Researcher: The target is Cmr5, a protein of the type III-B CRISPR machinery from Pseudomonadota.
Target sequence: MATLEQQRAQDAWNKCAHYTKEHVNLAKGLPALIMNSGLMQVLAFCHEKGGANEKVAEDLRTWLSQRFNSVLKDPGFESMMESLMKTQSADYQAITAEAFAWLRWMRQMAAARVN
The starting binder is an antibody Fv, with each chain numbered sequentially from its first residue.
Starting heavy and light chains: VH: QVQLQESGAELVRPGASVKLSCKASGYTFTFYAMNWVKQRPGQGLEWIGNILIMLDMINYNQKFKDKATLTVDKSSNTAYIQLSSPTSEDSAVYYCTRLDYDRAYWGQGTTLTVSA VL: DIQLTQSPALMSASPGEKVTMTCSASSSVYDVYWYQQKPRSSPKPWIYLTSKLASGVPARFSGSGSGTSYSLTISSMEAEDAATYYCQQHDSDTRTFGGGTKLELK
How does it sit?

Modeller: Mostly on helices. Heavy Phe31 lies against the target's Met81, Glu82 and Met85, and heavy Tyr32 stacks on its Phe77 and hydrogen-bonds to its Glu78. From CDR-H2, heavy Leu52 meets target Glu48, heavy Met54 meets target Met40, Gln41 and Met81, and heavy Leu55 and Met57 both cover target Phe45. Heavy Tyr101 rests on target His47, Gly50 and Glu54. On the light side, Tyr30 hydrogen-bonds to target Glu22, His90 to the backbone of target Glu48, Asp93 forms a salt bridge with target Lys49, and Arg95 forms one with target Glu48. These structures, and every effect on binding we discuss, are computed estimates that no experiment has tested.

Researcher: Step 1 swaps heavy methionine 54 to isoleucine, in CDR-H2. What happens?

Modeller: Predicted affinity falls, so the template stays as it was. Met54 touches the target's Met40, Gln41 and Met81. With Ile54 the model gives no trustworthy placement, so the contacts can't explain the drop.

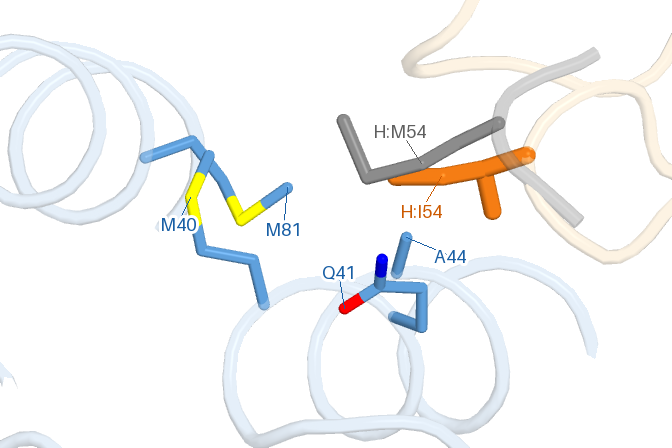
Heavy methionine 54 (gray) to isoleucine (orange), with the target's Met40, Gln41, Ala44 and Met81 in blue. Dashes in these pictures mark polar contacts in a single prediction; the discussion ignores those that don't recur across predictions.

Researcher: Step 2 moves one residue along: heavy leucine 55 to glutamine.

Modeller: Predicted affinity rises, and Gln55 joins the template. Leu55 sits on the target's Phe45, whereas Gln55 makes only light contact with target Gln41, Ala44 and Phe45. Those contacts look weaker, not stronger, so they don't account for the gain.

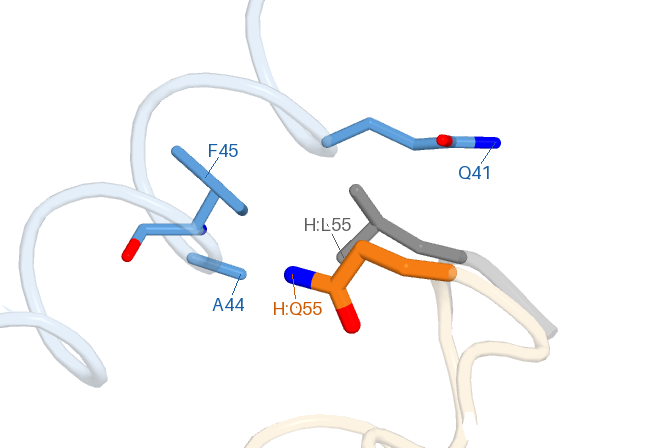
Heavy leucine 55 to glutamine, near the target's Gln41, Ala44 and Phe45.

Researcher: Step 3 is heavy methionine 57 to lysine, still in CDR-H2.

Modeller: This one lowers predicted affinity, and the template keeps Met57. Methionine covers the target's Phe45; Lys57 holds no lasting contact with the target. Light Arg95 also loses a hydrogen bond to the backbone of target Glu48. A charged side chain is probably a poor partner for that phenylalanine.

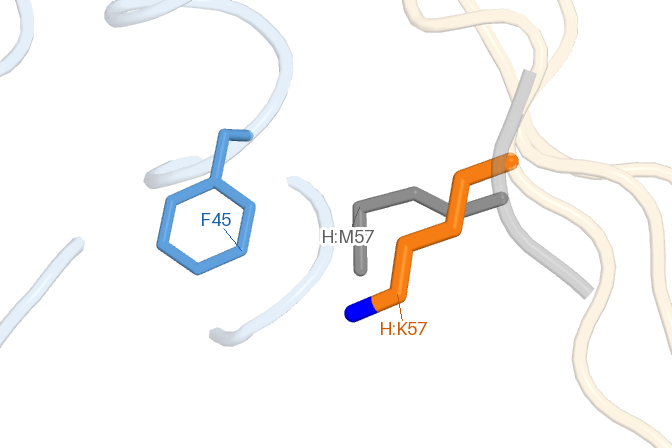
Heavy methionine 57 to lysine, beside the target's Phe45.

Researcher: Step 4 pairs two CDR-H2 swaps: heavy asparagine 50 to leucine and heavy leucine 52 to valine.

Modeller: Predicted affinity falls sharply, and neither swap is kept. Asn50 grazes the target's Glu48 and Leu52 packs against the same residue. The new pair has no reliable modelled position, and nothing here separates one swap's effect from the other's.

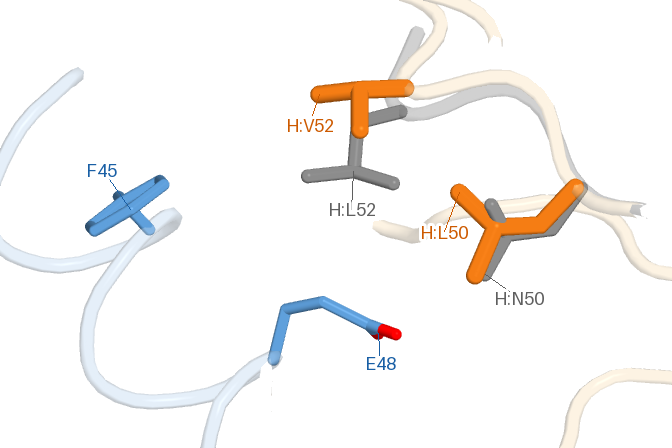
Heavy asparagine 50 to leucine and leucine 52 to valine, laid onto the earlier design's pose, with the target's Phe45 and Glu48.

Researcher: Step 5 returns to position 55, now glutamine in the template, and swaps it to arginine.

Modeller: A large fall in predicted affinity; Gln55 stays. Glutamine lightly touches the target's Gln41, Ala44 and Phe45, while Arg55 can't be placed with confidence. One likely reason is that a long, charged side chain suits the surface around Ala44 and Phe45 badly.

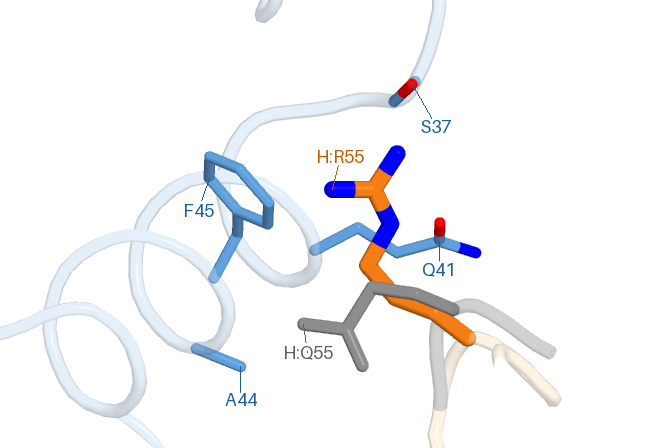
Heavy glutamine 55 to arginine, with the target's Ser37, Gln41, Ala44 and Phe45.

Researcher: Step 6 goes to CDR-L3: light histidine 90 to glutamine.

Modeller: Predicted affinity is much lower, so His90 remains. Its side chain hydrogen-bonds to the backbone of the target's Glu48, and the model finds no dependable position for Gln90. Glutamine can hydrogen-bond too, so that ability alone is apparently not enough; the missing aromatic ring may matter.

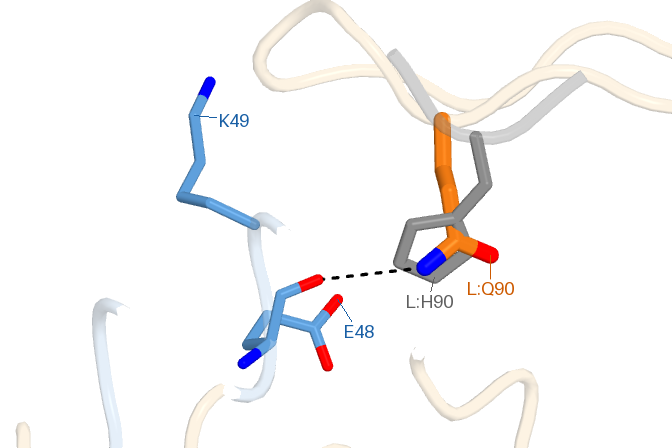
Light histidine 90 to glutamine, with the target's Glu48 and Lys49.

Researcher: Step 7 is heavy tyrosine 32 to phenylalanine, in CDR-H1. It removes only a hydroxyl.

Modeller: Predicted affinity rises, and Phe32 enters the template. Tyr32 packs on the target's Phe77 and hydrogen-bonds to its Glu78. Phe32 gives up that bond but lies against both residues, which suggests the ring matters more here than the hydroxyl.

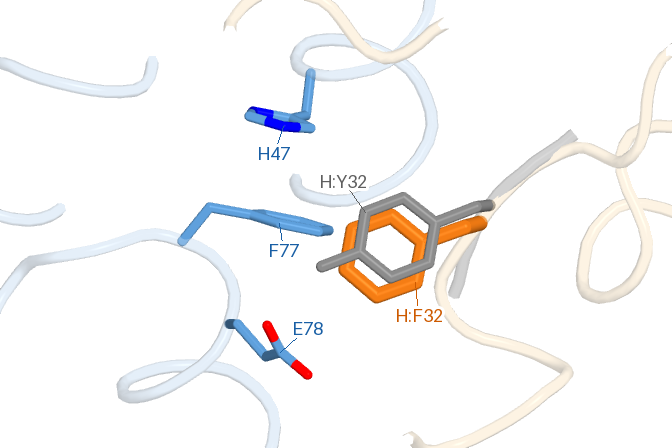
Heavy tyrosine 32 to phenylalanine, with the target's His47, Phe77 and Glu78.

Researcher: Step 8 tries heavy methionine 54 to isoleucine again, now with Gln55 and Phe32 in place.

Modeller: Predicted affinity drops a long way, and Met54 stays. Methionine reaches the target's Met40, Gln41 and Met81; Ile54 keeps only Gln41. Next door, heavy Gln55 packs on target Phe45 but loses its hydrogen bond to the backbone of target Gln41. Isoleucine's shorter side chain probably can't span the same surface.

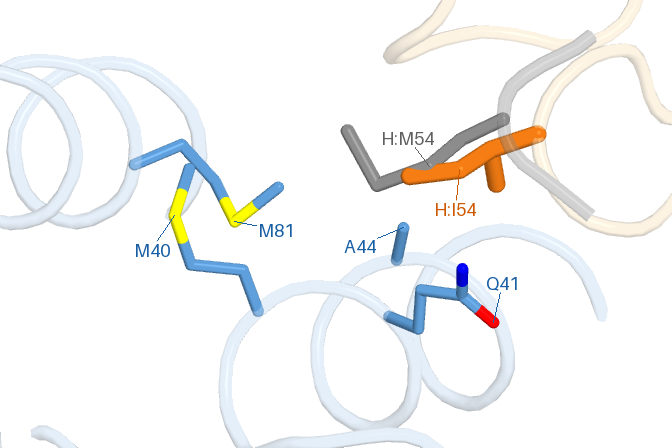
Heavy methionine 54 to isoleucine in the step 8 template, with the target's Met40, Gln41, Ala44 and Met81.

Researcher: Step 9 makes three swaps: heavy aspartate 100 to serine and heavy arginine 103 to serine, both in CDR-H3, and light serine 92 to glycine, in CDR-L3.

Modeller: Predicted affinity is higher, and all three are carried forward. Heavy residue 100 brushes the target's His47 before and after, and residue 103 has no lasting contact either way. Light Gly92 gains a faint touch on target Lys49. Such small changes don't explain the rise, and the credit can't be divided.

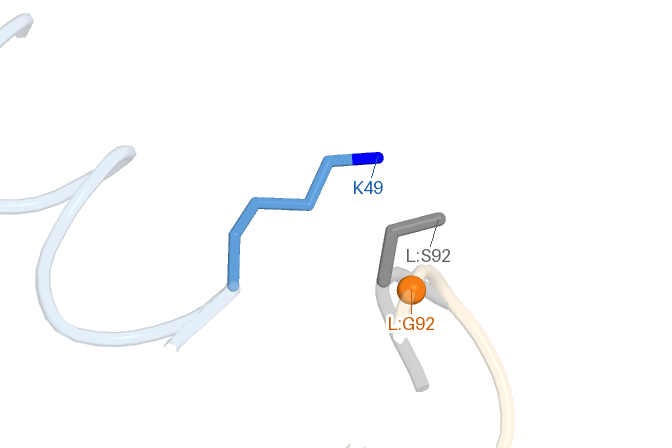
Light serine 92 to glycine, near the target's Lys49.

Researcher: Step 10 combines heavy phenylalanine 31 to tryptophan, in CDR-H1, with heavy glutamine 55 to isoleucine.

Modeller: Predicted affinity falls steeply, and the template is unchanged. Phe31 packs among the target's Met40, Met81, Glu82 and Met85, and Gln55 hydrogen-bonds to the backbone of target Gln41. Neither replacement settles into a credible position. Tryptophan's extra bulk may be hard to fit, but the two swaps aren't separated.

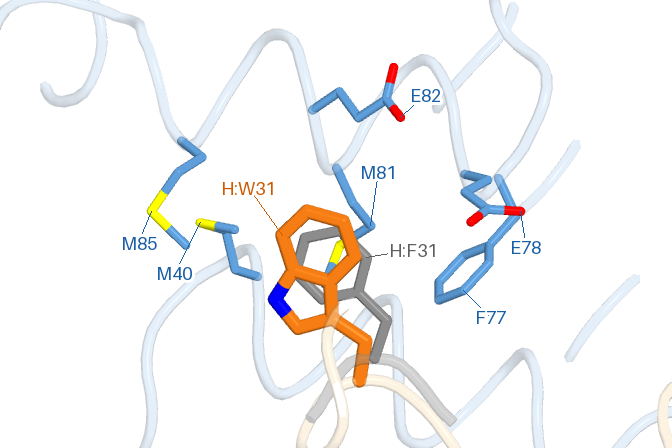
Heavy phenylalanine 31 to tryptophan, with the target's Met40, Phe77, Glu78, Met81, Glu82 and Met85.

Researcher: Step 11 puts isoleucine at heavy methionine 54 once more, on the template that now includes the step 9 swaps.

Modeller: Another large fall in predicted affinity, so Met54 is kept. Methionine touches the target's Gln41 and Met81, and Ile54 only Gln41. Heavy Tyr101 gains a hydrogen bond to target Glu54 but leaves Gly50. That new bond apparently doesn't make up for the lost reach to Met81.

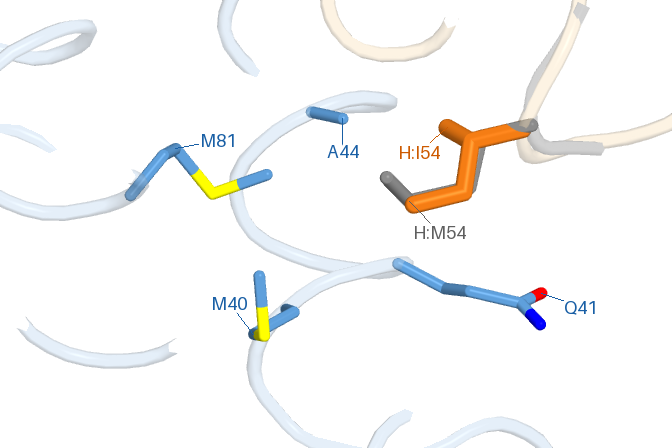
Heavy methionine 54 to isoleucine in the step 11 template, with the target's Met40, Gln41, Ala44 and Met81.

Researcher: Step 12 has three swaps: heavy phenylalanine 31 to glutamine, heavy asparagine 50 to lysine, and light tyrosine 30 to phenylalanine, in CDR-L1.

Modeller: Predicted affinity falls heavily, and none is retained. Phe31 sits among the target's Met40, Met81, Glu82 and Met85; Asn50 hydrogen-bonds to target Glu48; light Tyr30 hydrogen-bonds to target Glu22 and packs on Gly51 and Ala52. None of the replacements has a trustworthy position, so the blame can't be assigned.

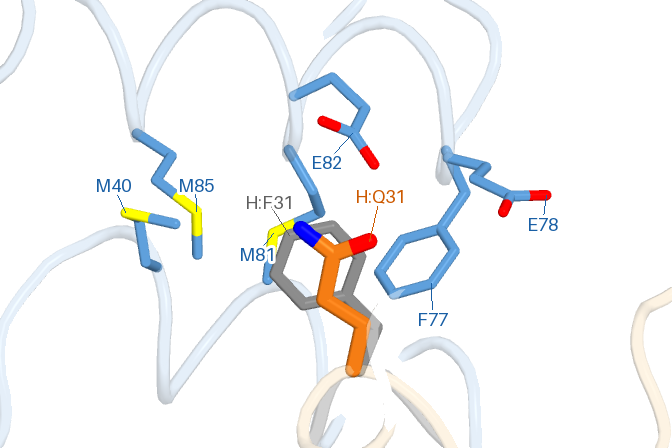
Heavy phenylalanine 31 to glutamine, laid onto the earlier design's pose, with the target's Met40, Phe77, Glu78, Met81, Glu82 and Met85.

Researcher: Step 13 joins heavy methionine 54 to isoleucine with heavy aspartate 102 to tyrosine, in CDR-H3.

Modeller: Predicted affinity is far lower, and both are dropped. Met54 packs on the target's Gln41 and Met81; Ile54 keeps just a hydrogen bond from its own backbone to Gln41. Asp102 skims target His47, and Tyr102 has no lasting contact. The loss of side-chain packing at 54 fits the fall, though Tyr102 may contribute.

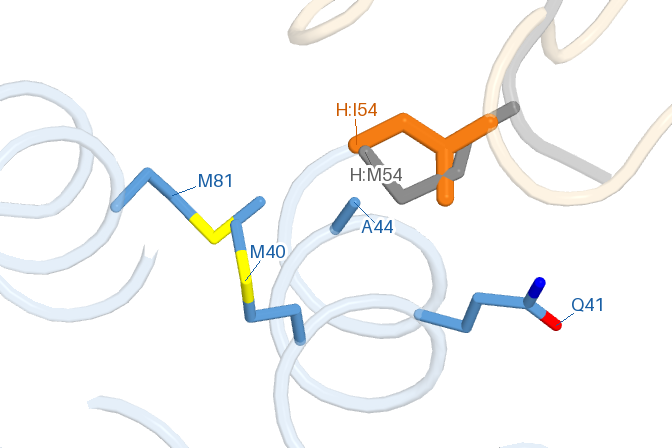
Heavy methionine 54 to isoleucine in the step 13 variant, with the target's Met40, Gln41, Ala44 and Met81.

Researcher: Step 14 swaps heavy glutamine 55 to leucine, the starting residue there, and light histidine 90 to tyrosine.

Modeller: Predicted affinity rises, and the template takes both. Gln55's hydrogen bond to the backbone of the target's Gln41 gives way to Leu55 packing on target Phe45. His90 bonds to the backbone of target Glu48; Tyr90 hydrogen-bonds to Glu48 and packs on it and Lys49. Heavy Phe32 also reaches target His47, while heavy Ala33 loses its contact with Glu48. Tyrosine's larger ring may help, but the swaps come together, so neither earns sole credit.

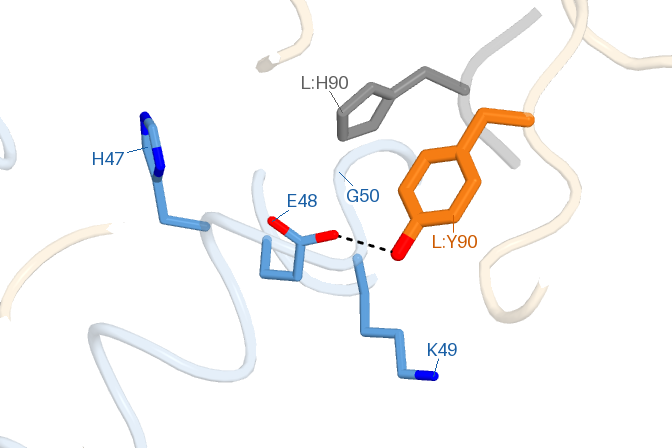
Light histidine 90 to tyrosine, with the target's His47, Glu48, Lys49 and Gly50.

Researcher: Step 15 is heavy phenylalanine 31 to isoleucine, by itself.

Modeller: Predicted affinity falls by a large margin, and Phe31 stays. The phenylalanine packs on the target's Met40, Met81, Glu82 and Met85; Ile31 touches Glu78, Met81 and Met85. Heavy Thr28 gains a hydrogen bond to target Glu82, but light Tyr90 no longer packs on Lys49. The smaller side chain, without a ring, probably covers this patch less well.

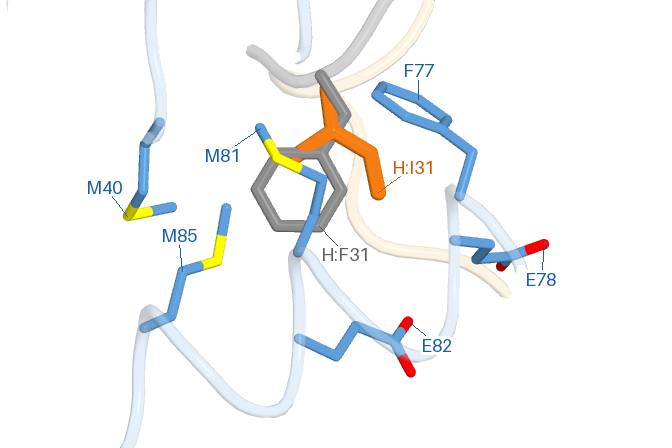
Heavy phenylalanine 31 to isoleucine, with the target's Met40, Phe77, Glu78, Met81, Glu82 and Met85.

Researcher: Which design stands as the overall best?

Modeller: The template from step 14, with predicted affinity far higher than the start's. It carries heavy Phe32, Ser100 and Ser103 and light Tyr90 and Gly92, with leucine back at heavy 55.
Final heavy and light chains: VH: QVQLQESGAELVRPGASVKLSCKASGYTFTFFAMNWVKQRPGQGLEWIGNILIMLDMINYNQKFKDKATLTVDKSSNTAYIQLSSPTSEDSAVYYCTRLSYDSAYWGQGTTLTVSA VL: DIQLTQSPALMSASPGEKVTMTCSASSSVYDVYWYQQKPRSSPKPWIYLTSKLASGVPARFSGSGSGTSYSLTISSMEAEDAATYYCQQYDGDTRTFGGGTKLELK

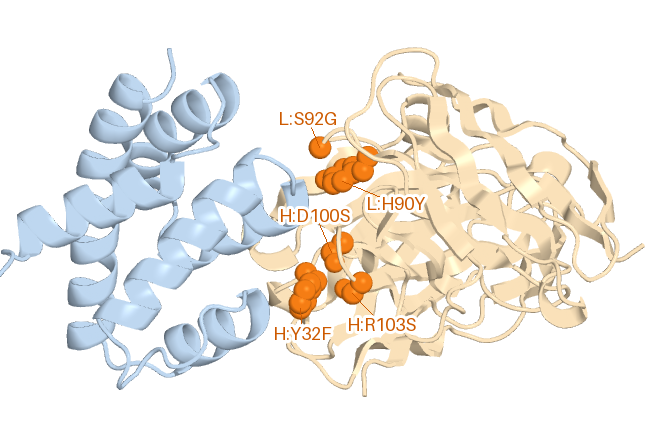
The whole final complex, with the target pale blue, the binder pale orange, and the side chains that differ from the start as orange spheres.

Researcher: What does this target want from a binder?

Modeller: The predictions favor aromatic and flexible hydrophobic side chains over its helices. At heavy 31, phenylalanine suits the methionine-rich patch: isoleucine alone fares far worse, and tryptophan and glutamine fail in combinations. At heavy 32, phenylalanine beats tyrosine. Heavy 54 wants methionine, since isoleucine lowers predicted affinity in every template tried. Heavy 57 also favors methionine over lysine, facing target Phe45.

Heavy 55 depends on its surroundings: glutamine improves on leucine at first, yet leucine returns in a better design alongside light Tyr90. Arginine there is one to avoid. Light 90 seems to want a ring that can also hydrogen-bond near target Glu48; glutamine does badly, and tyrosine's benefit is tied to Leu55. Keeping heavy Asn50 and Leu52 is the cautious choice, as changes there fail only in groups. Light Asp93 and Arg95 pair with target Lys49 and Glu48, opposite charges that make sense to preserve, though no swap tests them.